# Side-chain preferences of a minibinder for CDP-paratose 2-epimerase

The binder covers an exposed strand and neighbouring hydrophobic helix faces of bacterial CDP-paratose 2-epimerase. All structures and binding changes described here are computational predictions, not observations.

Target sequence: MIKNKKVLLTGGAGFIGTRICNLLYENNEILIYDNLNRNSIKNTNLLDKTNVKLVQGNILDFNYLKSVIDGFRPNIVIHLAAVAGIDTVIKNPVTTMKVNMIGTYNILEAVKNLNLDSASNAERH

Starting binder, 72 residues: SPRIEAIAEQQLDSIISVVEDKGGEDDGPVFVLSVPVIDPDDVPDEEDREILEKADEKLIERIIERAEEYDS

The two are predicted to dock like this:
């Protein structure tokens, strides 16, 4: 049982992310990061929960993603790399992997030095 | 269709998990799961959508299982 964790769900407003959020929110703090191209979570009451928050953003925007990750300090990141459609995945598997890899790379870079980045901010520039 | 079933199987095989060091002394590492997904709402054929929804239930179980393994 996952509990007392800070969970970042990137791509979390879609079908899978909404279901993961519904399974975890009672015992954890959830931050959803999504560009809202798909917005299944609007059909739920999950955003009414005090321990569920939504931030609209693009995983490819590293600076914004980093600022969100710095503020939230997640224990767990679940990156749901949604692709444009089933034909795109079948027809262009290499392209699908590249988009997923860039998002994953940005997350890994953002979490890599969380404590060191906090020390830099304390130095006032 | 067989195409959707192949994609559903590929999703389960494509889960990547990484434990990333935060670089400091006070916090534990961050567990990162990367999962390529297709939203069933993007699938127009009803039979294919149902297949993908069932596969997504398994995918969600696997995601939670991987995160629990990290926590232990």
């Amino acid at each position: 049982m996952i509990k007392n964790k800070k969970v970042l769900l990137t791509g979390g407003a879609g079908f899978i992310g909404t279901r993961i959020c519904n399974l975890l929110y009672e015992n954890n703090e959830i931050l959803i990061y999504d560009n809202l191209n798909r917005n299944s979570i609007k059909n739920t009451n999950l955003l009414d929960k005090t321990n569920v928050k939504l931030v609209q953003g693009n995983i490819l925007d590293f600076n914004y993603l980093k600022s969100v990750i710095d503020g939230f300090r997640p224990n767990i990141v679940i990156h749901l790399a949604a692709v444009a459609g089933i034909d795109t995945v079948i027809k262009n598997p290499v392209t699908t992997m590249k988009v997923n890899m860039i998002g994953t790379y940005n997350i890994l870079e953002a979490v890599k030095n969380l404590n060191l980045d906090s020390a830099s901010n304390a130095e006032r520039h | 269709s067989p195409r959707i079933e192949a994609i559903a199987e590929q999703q389960l095989d494509s889960i990547i998990s990484v434990v990333e060091d935060k670089g400091g002394e006070d916090d534990g590492p961050v567990f990162v799961l990367s999962v390529p997904v297709i939203d069933p709402d993007d699938v127009p054929d009803e039979e294919d959508r149902e297949i993908l929804e069932k596969a997504d239930e398994k995918l969600i179980e696997r995601i939670i299982e991987r995160a629990e393994e990290y926590d232990s």

The binder's second strand pairs with the target backbone from Asn75 to Val83. Its second helix lies across target Phe15, Ile16 and Ile20, while its first strand reaches target Val111 and Lys112. Each variant is built on and compared with the template, the best design so far. All mutations are in the binder.

## 1. D21K, F31Y and V35W

Predicted binding is much weaker. Binder Tyr31 and Trp35 keep the second strand's backbone hydrogen bonds, but the pose shifts and packing on target Leu108 and Thr104 is reduced. Lys21, in a binder loop, brings positive charge near target Arg73. Repulsion or tryptophan's bulk could be responsible, though neither is tested alone.

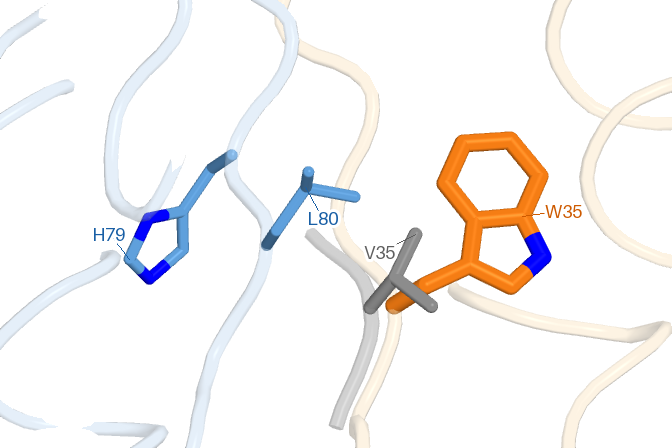
V35W beside target His79 and Leu80, with the old side chain gray, the new one orange and target residues blue. Dashes in these pictures mark polar contacts in a single prediction; the text follows the consensus of the predictions, so the two can differ.

## 2. G23E, S34F and I38M

The variant ranks level with the template. Binder Phe34 trades serine's hydrogen bonds to target Asn100 and Thr104 for wider packing on His79, Thr104 and Leu108. In the binder's loops, Met38 loses isoleucine's hold on target Ile86 and Val89, and Glu23 only grazes the surface. Gains and losses may cancel.

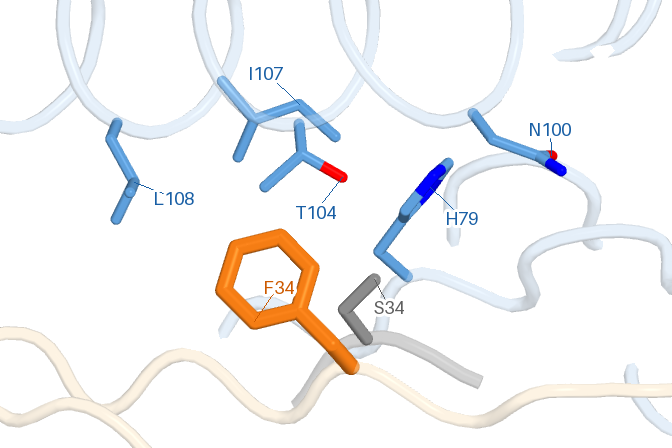
S34F among target His79, Asn100, Thr104 and Leu108.

## 3. K22R

Predicted binding is essentially unchanged. This binder loop residue stops packing on target Leu114, and arginine, like lysine, leaves a positive charge close to target Arg73.

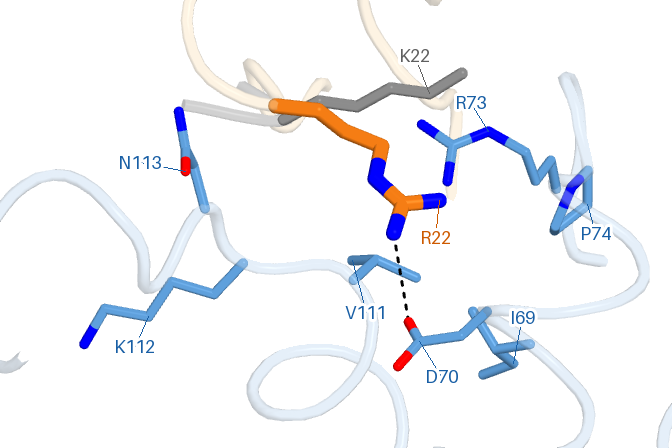
K22R near target Arg73, Pro74 and Val111.

## 4. E20Q, V32I and S34Q

The modelled interface holds steady. Binder Gln20 packs on target Val111 and Lys112 as glutamate did. On the second strand, Ile32 keeps target Val77 and Leu108 while exchanging Ile107 for Val111, and Gln34 preserves a hydrogen bond to target Thr104. The replacements appear to do much the same jobs as the originals.

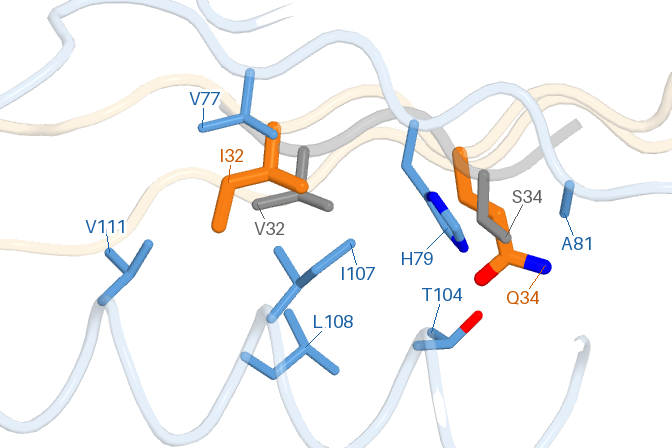
V32I and S34Q with target Val77, His79, Thr104 and Leu108.

## 5. E25N, P40E and A67K

This variant ranks lower. On the binder's second helix, Lys67 exchanges alanine's contact with target Ile2 for Ile76 and sits close to target Lys5. Like charges in a hydrophobic setting are a plausible cause, although the loop mutations may contribute: Glu40 still packs on target Phe15, and Asn25 remains peripheral.

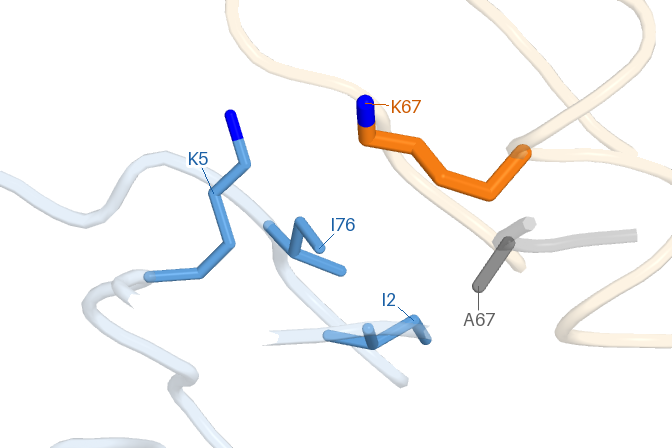
A67K beside target Ile2, Lys5 and Ile76.

## 6. E20K, D39N and I63V

Predicted binding stays about the same. Binder Lys20 still packs on target Val111, suggesting that charge matters little here. Loop residue Asn39 gives up a hydrogen bond to the backbone of target Phe15 and rests on Arg38. Val63, on the second helix, loses target Ile20 but retains hydrophobic contact with Ile78.

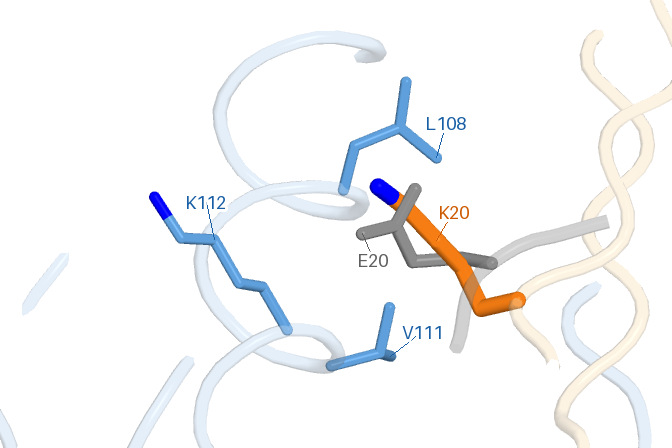
E20K near target Leu108, Val111 and Lys112.

## 7. L33E, I38R and I63D

The modelled interface deteriorates sharply, and no reliable binding arrangement emerges. In the template, binder Leu33 and Ile63 both pack on target Ile78, and binder Ile38 covers target Ile86 and Val89. Placing three charges against these nonpolar surfaces is probably costly, but their individual effects cannot be separated.

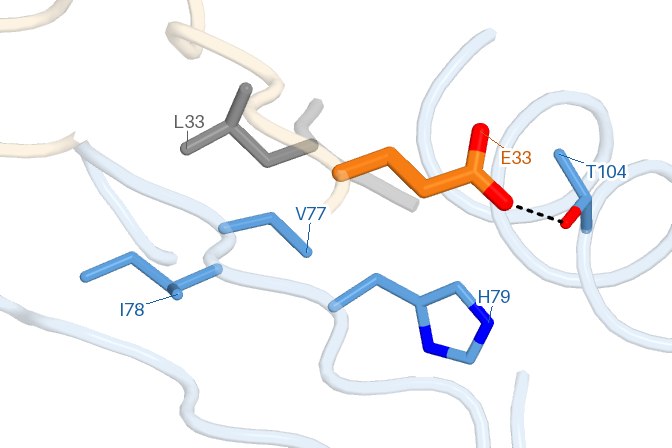
L33E with target Val77, Ile78, His79 and Thr104.

## 8. I63E

Predicted binding weakens. Binder Ile63 packs between target Ile20 and Ile78, whereas glutamate finds no lasting contact. Since valine was tolerated in variant 6, this helix position seems to need hydrophobic character more than a particular size.

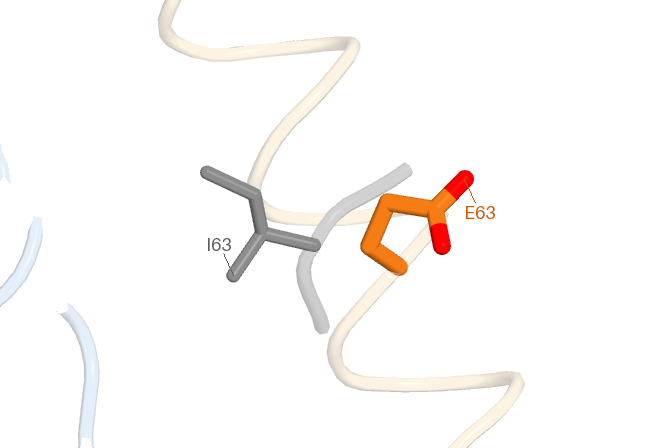
I63E, with the old binder laid onto the new pose and no target residue close enough to draw.

## 9. D27E

The ranking hardly moves. Either acidic residue in this binder loop forms a salt bridge with target Arg73, so the extra methylene seems to be absorbed without benefit or cost.

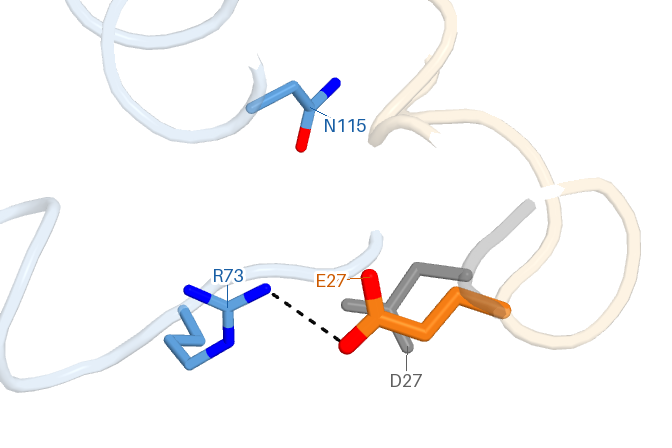
D27E beside target Arg73 and Asn115.

## 10. A67I

Predicted binding is stronger. Binder Ala67 reaches only target Ile2, while isoleucine also packs on Ile76 and Ile78, and nearby binder Ile64 gains contact with target Ile2. The larger nonpolar side chain probably fills space that alanine left open, without the charge that lysine brought. This variant becomes the template.

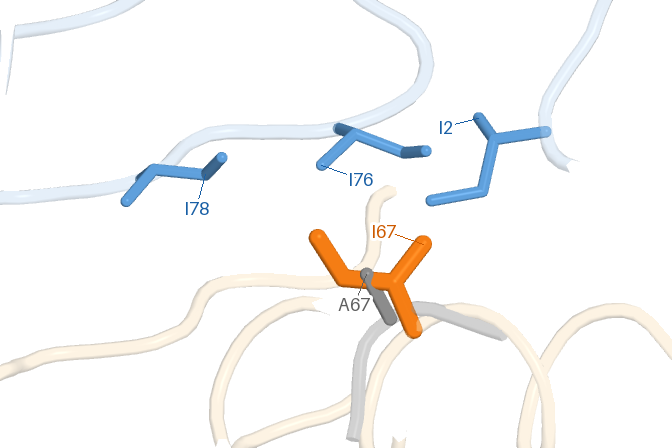
A67I among target Ile2, Ile76 and Ile78.

## 11. I7L

The variant ranks alongside the template. On the binder's first helix, isoleucine packs against target Ile86, which leucine only brushes. That contact appears to contribute little, and the mutation is not kept.

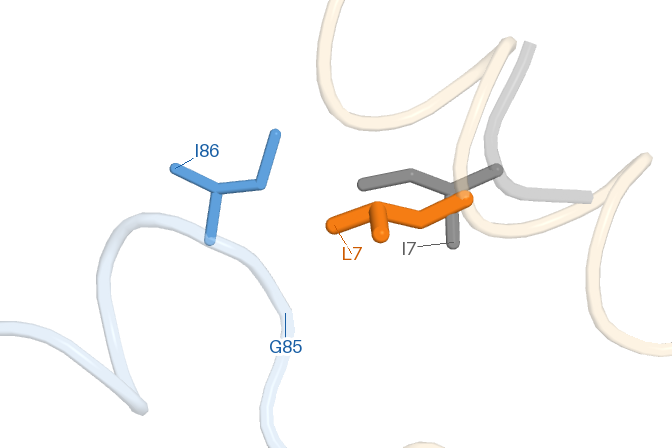
I7L near target Gly85 and Ile86.

## 12. I7L, K22R and P36E

The modelled interface improves. Glu36, on the binder's second strand, packs on target Asn100, where proline made only a glancing contact with Ala81. Binder Leu7 keeps target Ile86, and Arg22 exchanges contacts with target Pro74, Leu114 and Asn115 for packing on Val111.

I7L and K22R each made little difference alone, which points toward P36E, but a combined effect remains possible. All three enter the template.

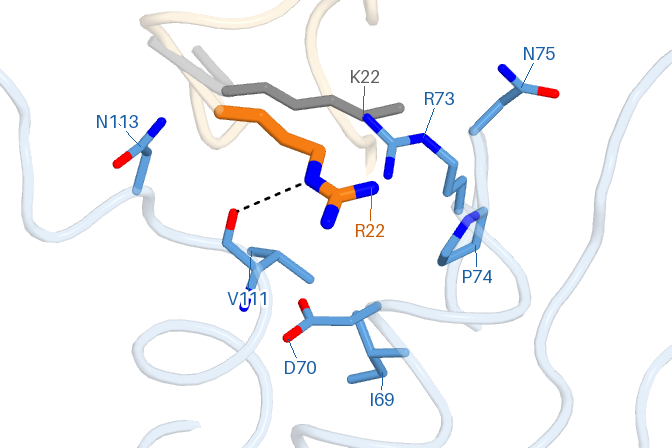
K22R near target Arg73, Pro74 and Val111.

## 13. V32S

Predicted binding falls steeply. Val32, on the binder's paired strand, packs against target Val77, Ile107 and Leu108. Serine hardly reaches the target, the pose shifts, and the salt bridge from binder Asp27 to target Arg73 is lost. Together with the tolerance of isoleucine in variant 4, this suggests a hydrophobic anchor that positions the strand.

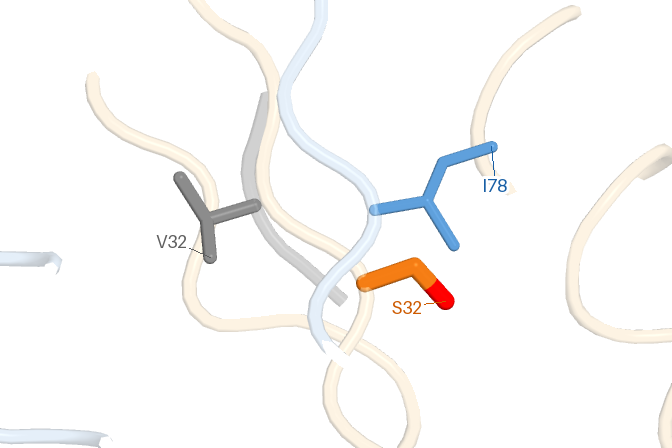
V32S near target Ile78, with the old binder laid onto the new pose.

## 14. D27E, D56N and I60F

The variant ranks below the template. Binder Glu27 and Asn56 preserve their predecessors' contacts. Phe60, on the second helix, keeps target Arg19 and Ile20 but trades Ile16 for Leu23, and binder Ile64 loses target Ile2 and Leu24. The ring may disturb the helix's fit, although the lost charge at binder position 56 could also matter.

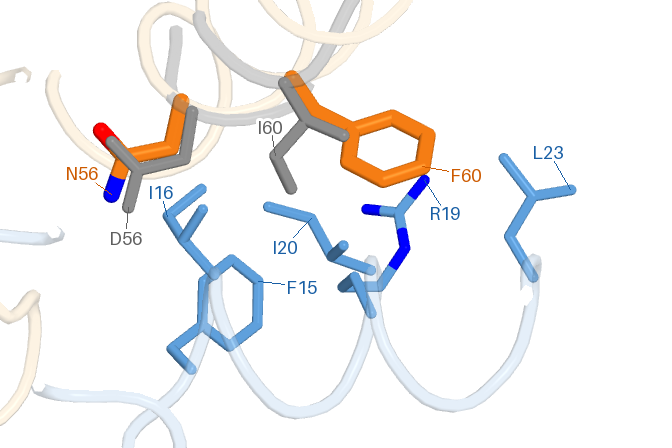
I60F and D56N against target Phe15, Ile16, Arg19, Ile20 and Leu23.

## 15. G24N, V37M and I60D

The modelled interface deteriorates. Binder Asp60 forms a salt bridge with target Arg19 but gives up isoleucine's packing on Ile16 and Ile20. On the paired strand, Met37 reproduces valine's contacts, and loop residue Asn24 stays at the margin. The lost hydrophobic packing is the likeliest cause, though it is not isolated.

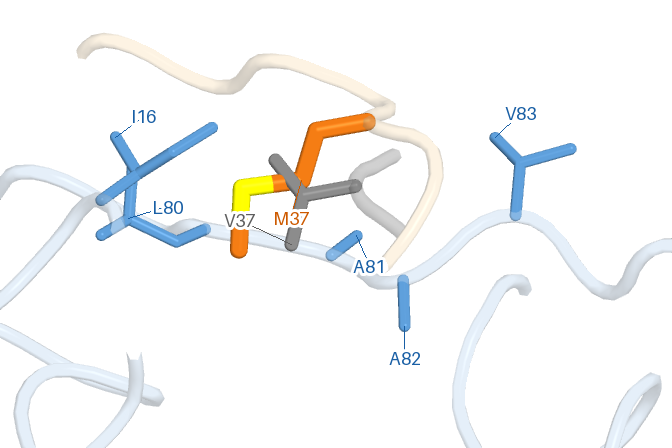
V37M among target Ile16, Leu80, Ala81, Ala82 and Val83.

## 16. I16Q, E20V and L33I

Predicted binding strengthens. Binder Ile33 keeps the strand's hydrogen bonds and packs on target Ile78, which leucine no longer does in the template. Binder Val20 offers a nonpolar side chain to target Val111 and Lys112, while position 16 has no stable contact before or after. Isoleucine and valine both suit strands and may improve packing, but neither can be credited alone. All three mutations are kept.

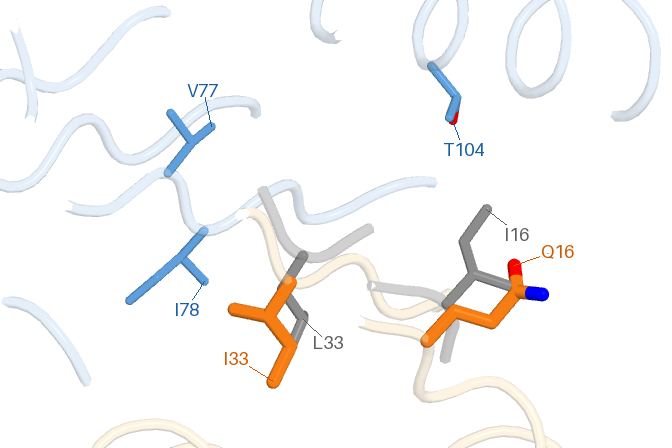
L33I and I16Q, with target Val77, Ile78 and Thr104.

## The final design and what the target favors

Variant 16 is the best overall, ranking far above the start with a confidently predicted interface. It carries I7L, I16Q, E20V, K22R, L33I, P36E and A67I.

Final binder: SPRIEALAEQQLDSIQSVVVDRGGEDDGPVFVISVEVIDPDDVPDEEDREILEKADEKLIERIIERIEEYDS

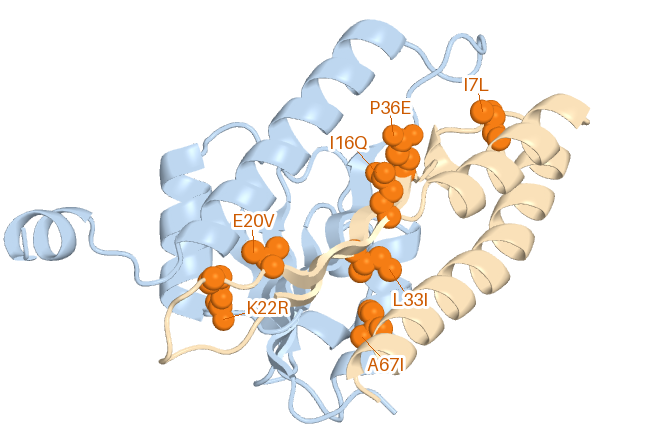
The final complex, with the target pale blue, the binder pale orange and side chains that differ from the start as orange spheres.

The predictions favor a strand at binder positions 31 to 37, hydrogen-bonded to the target's exposed strand and supported by aliphatic side chains. The clearest preferences are valine or isoleucine at 32, facing target Val77 and Leu108; a nonpolar residue at 63; and isoleucine at 67, facing target Ile2, Ile76 and Ile78. Combined mutations give less certain support for isoleucine at 33 and 60, valine at 20 and glutamate at 36. At the rim, either acidic residue at binder position 27 pairs with target Arg73, and position 34 appears to accept varied side chains.

The predictions disfavor serine at binder position 32 and acidic residues at 63. Charges at 33, 38, 60 or 67, lysine at 21 and large rings at 35 or 60 also warrant caution, although each was tried only alongside other mutations.